The target was the CopG-family ribbon-helix-helix protein from Megamonas.

Target sequence: MSRLTIRFSESEDLKLSRLADESGITKSQYIRNLLNRTNFQPQHNNTDSTGLNENLSQIAESMNNVSIYLNNINSHLDKQNQLLDFLVKNSKISNSKIEMNFQLICQILMTKFTSEKVSQMIFKIKERLK

Starting minibinder sequence: SDPQDQEVRQKLAEVDEKIEELPPTMALQKELGRLMGALSVLIKKMAKKAAGSKTLDGAPDEDMEELLDLLVQGMRTNKKMREQAAAEAAA

Predicted structure:
Amino acid sequence: MSRLTIRFSESEDLKLSRLADESGITKSQYIRNLLNRTNFQPQHNNTDSTGLNENLSQIAESMNNVSIYLNNINSHLDKQNQLLDFLVKNSKISNSKIEMNFQLICQILMTKFTSEKVSQMIFKIKERLK
Amino acid sequence: SDPQDQEVRQKLAEVDEKIEELPPTMALQKELGRLMGALSVLIKKMAKKAAGSKTLDGAPDEDMEELLDLLVQGMRTNKKMREQAAAEAAA
């Protein structure tokens, strides 16, 4: 087993300490990782640090695009819900108006017959509704 | 994210509830509209046949039978509309 002692300037030591802390490892491990570059990215890709940064950037962009897509869906659903509320309300109002129109048509129609004929028609209608 | 997905699902459930309400309501509206149209056509036909008469009392039996049938169908459809509205008010 060999040992190597290296002297760093104070600014170099601060930089090394910061880089190692950002990686969550010791200074010694950070230096060993630099010497063995293929081990920086252990999982799916044999890439350098530049390739990892680009992959993370593409993932972040894709996640942002998904969020924008979901926001668009939510906005569209809000509009659909508002239109459906309007249609449901107006459909109920329209049903009340068409019911009234049917009753008015029936009343006008009955004026085209004598009262004796209307009485006969009402009797027949009531019998059929039973 | 979980909040956005839950919001979308909740809004989809609201859409589904409103969509389920529309078809029965619109079907009754269409049926009563059809019956009123058929009544209008029949009344015009009866009035033309009654040319010169002040009433429709003398209308042919087949026209009177069609008239009564359309009126009964319209009153049944109207009753269904009232029952549907009462059921929705109770819910």

All structures and outcomes here were computed, and none was checked by experiment.

## Round 1: E14V and L39I

The swaps E14V and L39I left predicted binding about level. In binder helix 1, E14 had hydrogen-bonded to target N81, which valine only grazed. In helix 2, L39 had packed against target F102, whereas isoleucine just brushed F102 and I105. New hydrogen bonds from binder Q29 to target S91 may have offset these losses. The starting design remained the baseline.

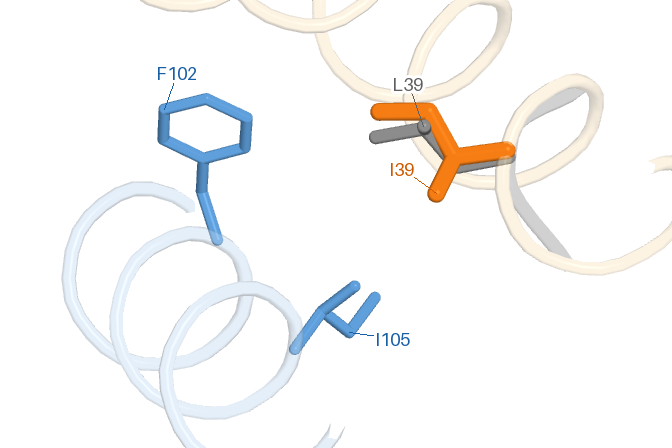
L39I near target F102 and I105, with the old binder laid onto the new pose, the old side chain gray, the new one orange and target residues blue. Only one of the repeated predictions is pictured each time, with dashes for its possible hydrogen bonds; the discussion ignores those that don't recur across predictions.

## Round 2: T25H and R82L

With T25H and R82L, the design underperformed in silico. In the binder's first loop, histidine packed on target K92 and hydrogen-bonded to N95, where threonine had made only glancing contact. In helix 3, both arginine and leucine at 82 sat at the fringe of target E99. Leucine gave up a charge complementary to that glutamate, but the contacts did not clearly explain the decline. Neither swap was kept.

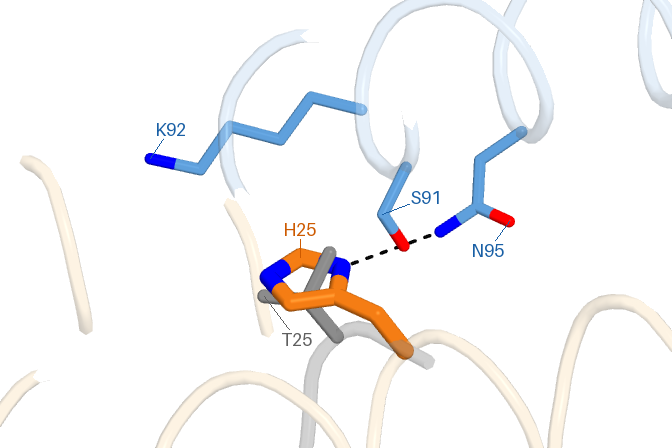
T25H beside target S91, K92 and N95.

## Round 3: K11L and T25D

Predicted affinity hardly moved with K11L and T25D. Binder K11 had formed a salt bridge with target D78, hydrogen-bonded to N74 and packed on L77. Neither leucine there nor aspartate at 25 held a steady contact. The pose shifted, and binder Q4 and E7 lost their hold on the target, while Q29 gained a hydrogen bond to target N95. The level result suggested that this end of helix 1 was not essential. The baseline stood.

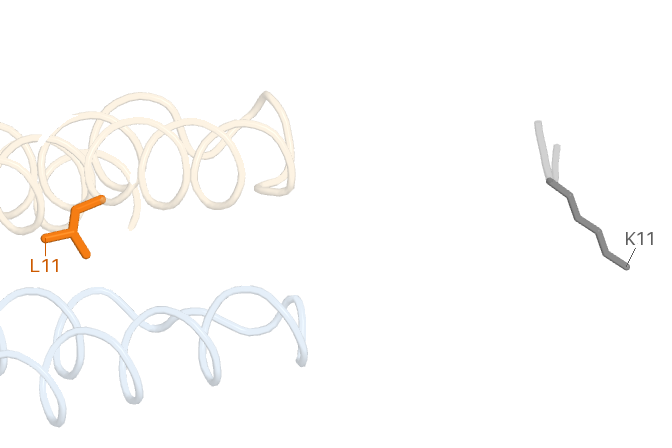
K11L with the old binder laid onto the new pose and no target residue near enough to draw.

## Round 4: L56I and D57H

Together, L56I and D57H were predicted to diminish binding sharply. Both lay in the binder's second loop. L56 had packed on target K112 and F113 and shared a backbone hydrogen bond with K112, while D57 had hydrogen-bonded to the side chain and backbone of target T114. The variant could not be placed reliably, so its contacts were unknown. Earlier branching at 56 or the missing carboxylate at 57 might have unseated the loop. Both swaps were dropped.

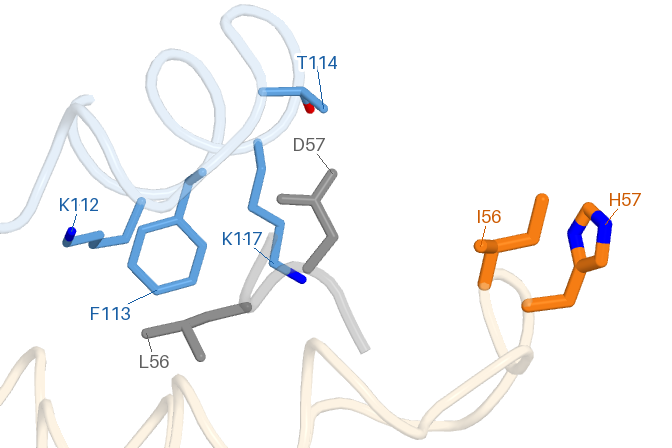
L56I and D57H laid onto the earlier pose, beside target K112, F113, T114 and K117.

## Round 5: E14Y and E65D

The pair E14Y and E65D was expected to reduce affinity. Tyrosine replaced the glutamate's hydrogen bond to target N81 with packing on N81 and D85 and a hydrogen bond to D85. Neighboring binder K18 lost its own hydrogen bonds to N81, perhaps crowded by the ring. In helix 3, the shorter aspartate preserved the salt bridge to target R128. Which swap did the harm was unclear, and the baseline was retained.

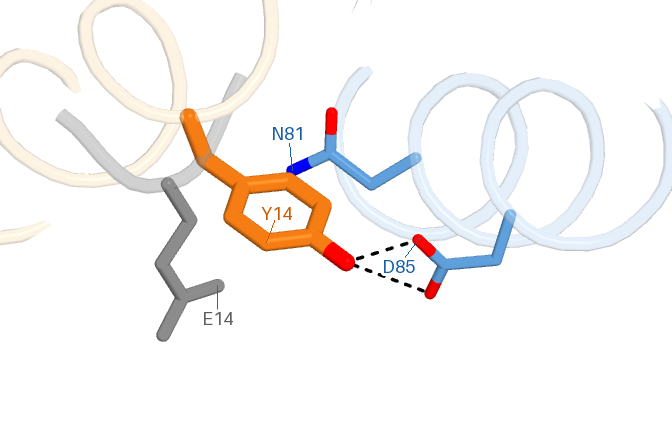
E14Y against target N81 and D85.

## Round 6: G33F and K44I

The design carrying G33F and K44I outperformed the baseline in silico. Both positions lay in binder helix 2 and had contributed little: glycine only skimmed target I98, and lysine had no stable partner. Phenylalanine now packed against target Q80, L83, L84, L87 and I98, and isoleucine against L70 and I73. Covering these largely nonpolar patches probably drove the gain, though the share of each swap was unknown. Both were carried into the new baseline.

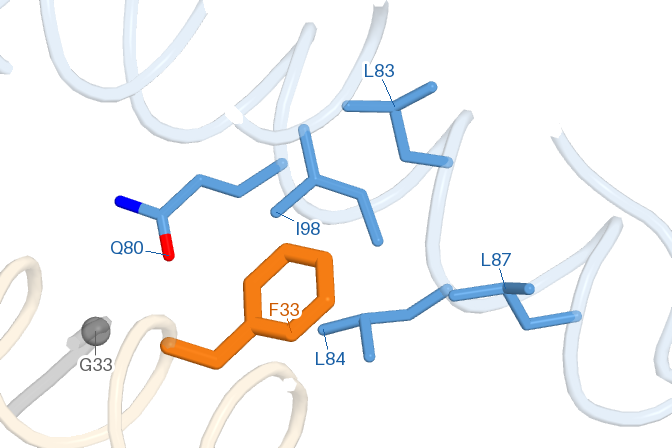
G33F among target Q80, L83, L84, L87 and I98, with the old binder laid onto the new pose.

## Round 7: D69N and R82F

No appreciable change in predicted binding followed D69N and R82F. Binder position 69 stayed at the edge of target R128 with either side chain. R82, which in this baseline formed a salt bridge with target E99, gave way to a ring that packed on N95 and E99. That packing may have compensated for the lost charge pair. Neither swap was adopted.

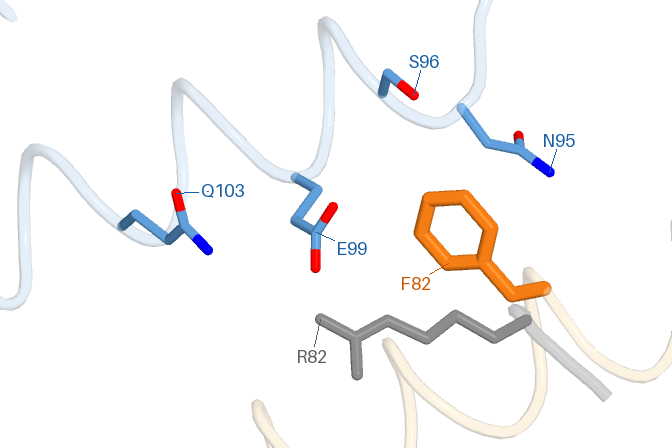
R82F near target N95, S96, E99 and Q103.

## Round 8: E7L and G52D

E7L with G52D performed on a par with the baseline in silico. Leucine kept the packing on target N74 but could not reproduce the glutamate's hydrogen bond. In the second loop, binder G52 had made a backbone hydrogen bond to target N65, and aspartate made no lasting contact. These peripheral bonds apparently counted for little, and the baseline stayed.

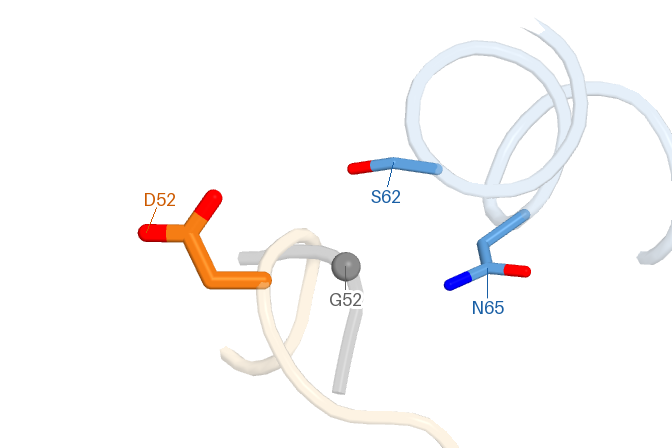
G52D near target S62 and N65.

## Round 9: D57K and A85R

A large drop in affinity was expected from D57K and A85R. Lysine still touched target T114 but lost the aspartate's hydrogen bonds to it and the packing on K117, whose positive charge it might have repelled. In helix 3, arginine at 85 formed a salt bridge with target E99, while binder N78 and R82 lost their bonds to that residue. This second setback involving D57 suggested a loop anchor, although neither round changed it alone. The pair was discarded.

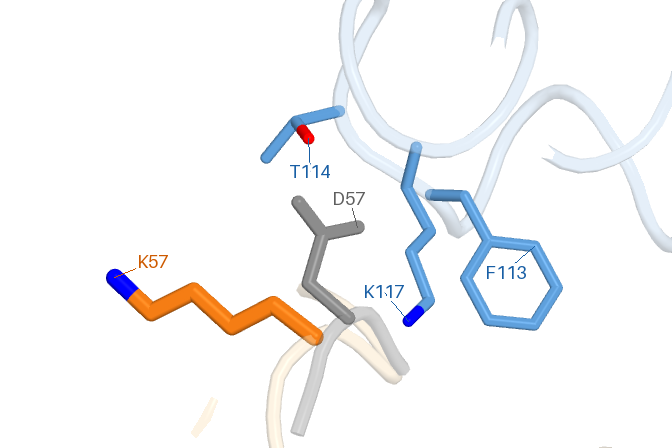
D57K beside target F113, T114 and K117.

## Round 10: K18F and K48Y

The variant with K18F and K48Y badly underperformed in silico. Binder K18 had hydrogen-bonded to target N81, packed on L84 and formed a salt bridge with D85. Phenylalanine, unable to serve those polar partners, found no steady contact. Nor did tyrosine at 48 in helix 2, where lysine had only brushed target V66. K18 seemed the likelier source of the loss, since it had more to give up. The baseline was unchanged.

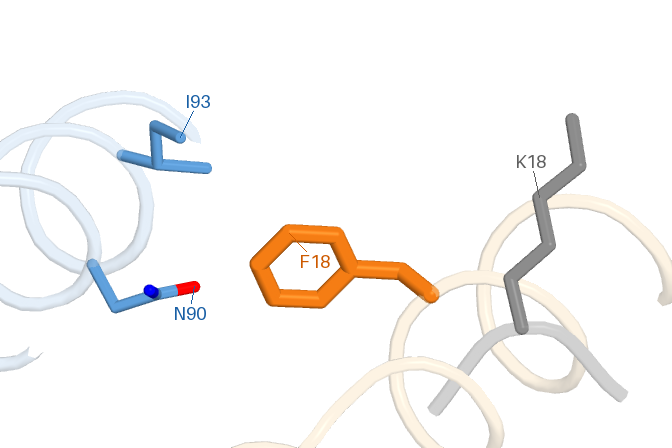
K18F near target N90 and I93, with the old binder laid onto the new pose.

## Round 11: M36Y and L68I

Binding was predicted to diminish with M36Y and L68I. In helix 2, tyrosine retained methionine's packing on target H76, Q80, N101 and F102 and added hydrogen bonds to the backbone of I98 and F102. In helix 3, isoleucine kept target K124 and R128 but no longer reached M121 and I125 as leucine had. Losing that nonpolar packing, or fitting a rigid ring at 36, may have outweighed the new bonds. Both swaps were set aside.

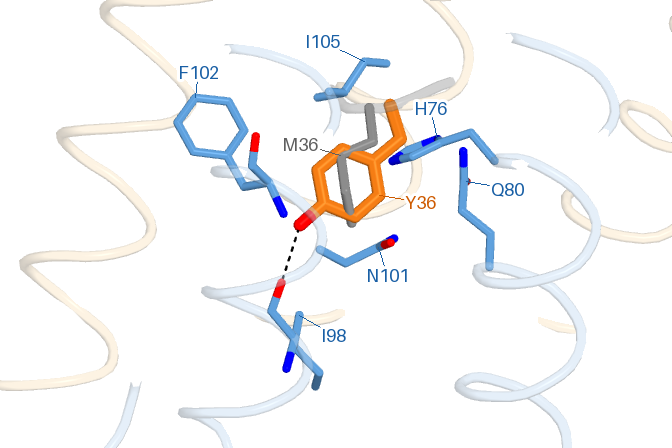
M36Y among target H76, Q80, I98, N101, F102 and I105.

## Round 12: I43Y and K48Q

The combination of I43Y and K48Q was expected to leave affinity much as it was. In helix 2, tyrosine kept isoleucine's contacts with target Y69, I73 and L109 and exchanged I105 for I108 and K112, so this site seemed to have room for a ring. Glutamine at 48 held no steady contact, hinting that the slight touch of lysine on target V66 was dispensable. The baseline carried on.

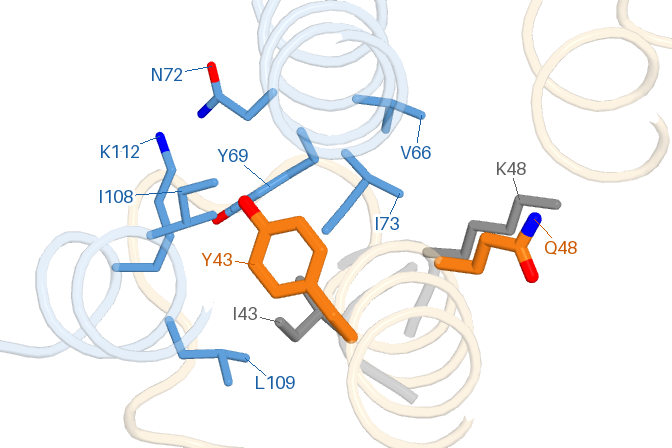
I43Y and K48Q near target V66, Y69, N72, I73, I108, L109 and K112.

## Round 13: M36L and I44E

M36L and I44E were predicted to diminish binding greatly. Leucine packed on target Q80, F102 and I105 but missed H76 and N101, which the longer methionine had reached. Glutamate at 44 kept target L70, lost I73 and put a charge against a hydrophobic patch. That mismatch was a plausible cause, consistent with the lack of steady contact by the original lysine, but M36L may also have contributed. Neither was retained.

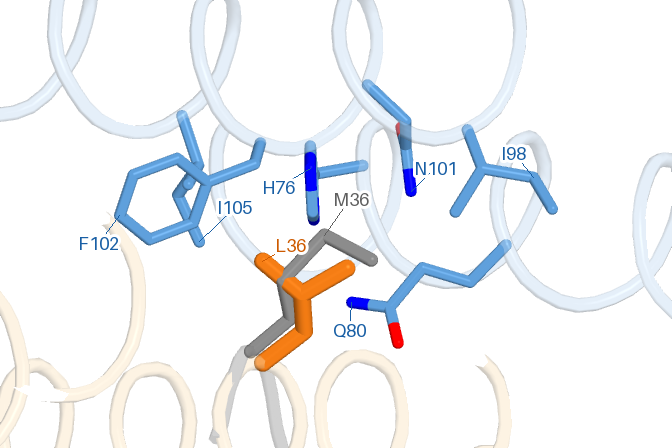
M36L amid target H76, Q80, I98, N101, F102 and I105.

## Round 14: L68F and M81R

Swapping in L68F and M81R yielded a design that underperformed in silico. Phenylalanine touched the same target residues as leucine (M121, K124, I125 and R128), but nearby binder V72 and M75 lost packing on target I125 and F102, respectively, as though the ring had nudged helix 3 away. Arginine at 81 gave up methionine's contact with target I98 and formed a salt bridge with E99. Either change could have been responsible, and the baseline held.

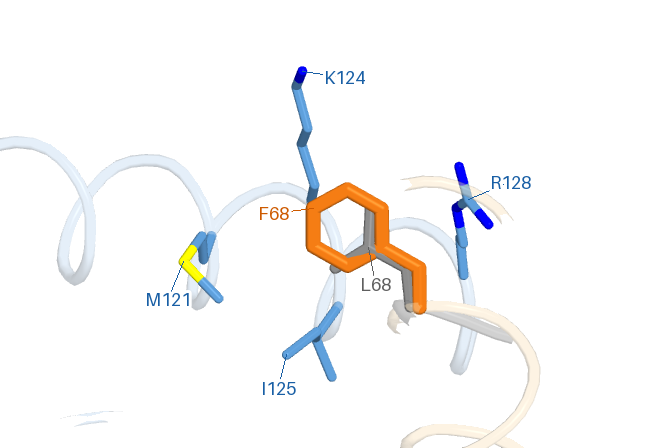
L68F against target M121, K124, I125 and R128.

## Round 15: K11R and E14Q

In silico, K11R and E14Q roughly matched the baseline. Arginine preserved lysine's hydrogen bond to target N74, packing on L77 and salt bridge with D78, and added a backbone hydrogen bond to N81. Glutamine at 14, like the glutamate in this baseline, scarcely reached target N81. These conservative swaps changed little chemistry and were not carried forward.

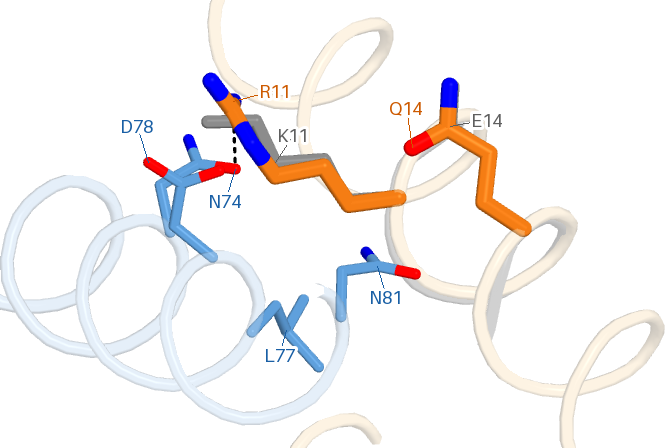
K11R and E14Q beside target N74, L77, D78 and N81.

## Round 16: L22M and R82K

Expected affinity stayed about the same after L22M and R82K. In the first loop, methionine kept leucine's packing on target L84 and L87 but lost V88. Lysine at 82 maintained the salt bridge with target E99. Each position appeared to tolerate a similar side chain, and the baseline was kept.

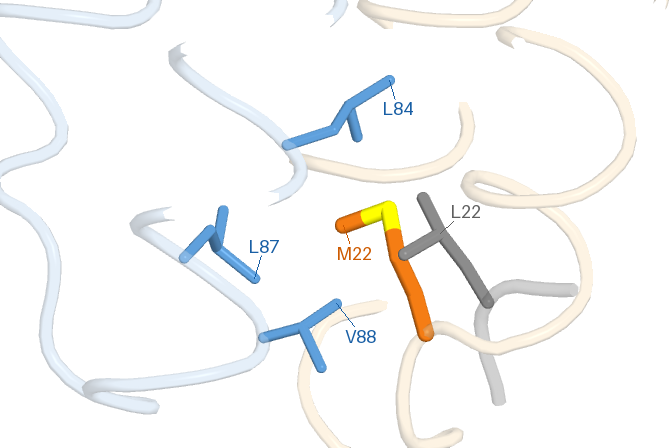
L22M near target L84, L87 and V88.

## Round 17: L32V and N78R

The swaps L32V and N78R were expected to enhance affinity. In helix 2, the smaller valine packed on target I98 as well as F102. In helix 3, arginine replaced asparagine's hydrogen bond to target E99 with a salt bridge and also lay against F102. Binder L39 gained packing on F102, while M75 lost it. A better fit around this ring and the added charge pair probably helped, though the swaps were not tested separately. Both entered the new baseline.

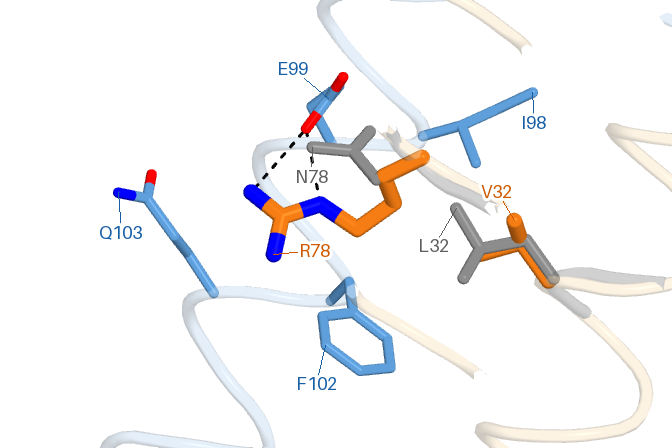
L32V and N78R around target I98, E99, F102 and Q103.

## Round 18: L67N and L68A

With L67N and L68A, the design underperformed by a wide margin in silico. In helix 3, L67 had packed on target L109, F113 and M121, and L68 on M121, K124, I125 and R128. Neither the polar asparagine nor the small alanine kept a steady contact, and the pose shifted. The leucine pair had likely held this helix against the target's hydrophobic surface. Both swaps were rejected.

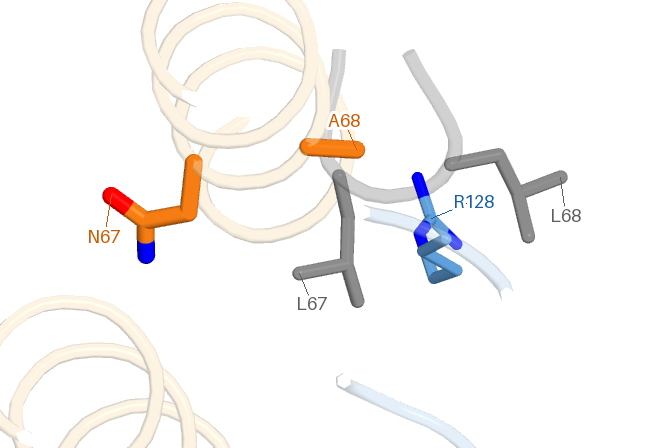
L67N and L68A near target R128, with the old binder laid onto the new pose.

## What the predictions favored

The best design came from round 17 and carried L32V, G33F, K44I and N78R. It far outperformed the starting design in silico, with a confidently modelled interface.

Final sequence: SDPQDQEVRQKLAEVDEKIEELPPTMALQKEVFRLMGALSVLIIKMAKKAAGSKTLDGAPDEDMEELLDLLVQGMRTRKKMREQAAAEAAA

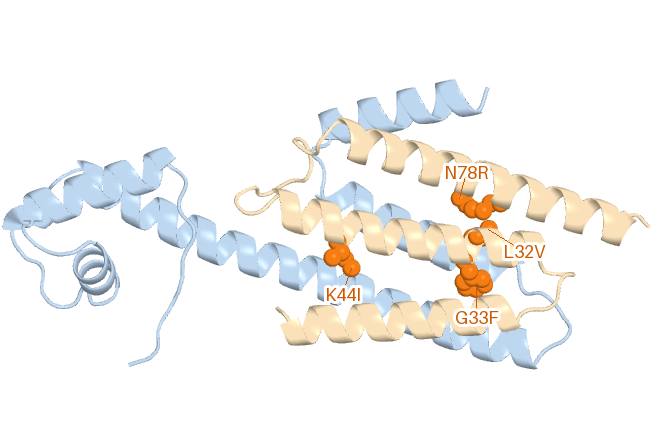
The final complex, with the target pale blue, the binder pale orange and side chains that differ from the start as orange spheres.

The predictions favored broad nonpolar coverage, although paired swaps left each position's role an inference. On binder helix 2, this meant an aromatic at 33 against target L83, L84, L87 and I98, an aliphatic residue at 44 against L70 and I73, a compact valine at 32 and a flexible methionine at 36. On helix 3, leucines at 67 and 68 suited the target surface spanning L109, F113, M121 and I125.

The favored polar contacts were binder K18 with target N81 and D85, binder R78 with target E99, and binder D57 with target T114, next to the packing of binder L56. Binder positions 7, 11, 43, 52 and 82 accepted some variation. The predictions argued against a charge at 44, against shrinking or reshaping the helix 3 leucines, and against replacing K18 or D57 with side chains unable to keep their polar contacts.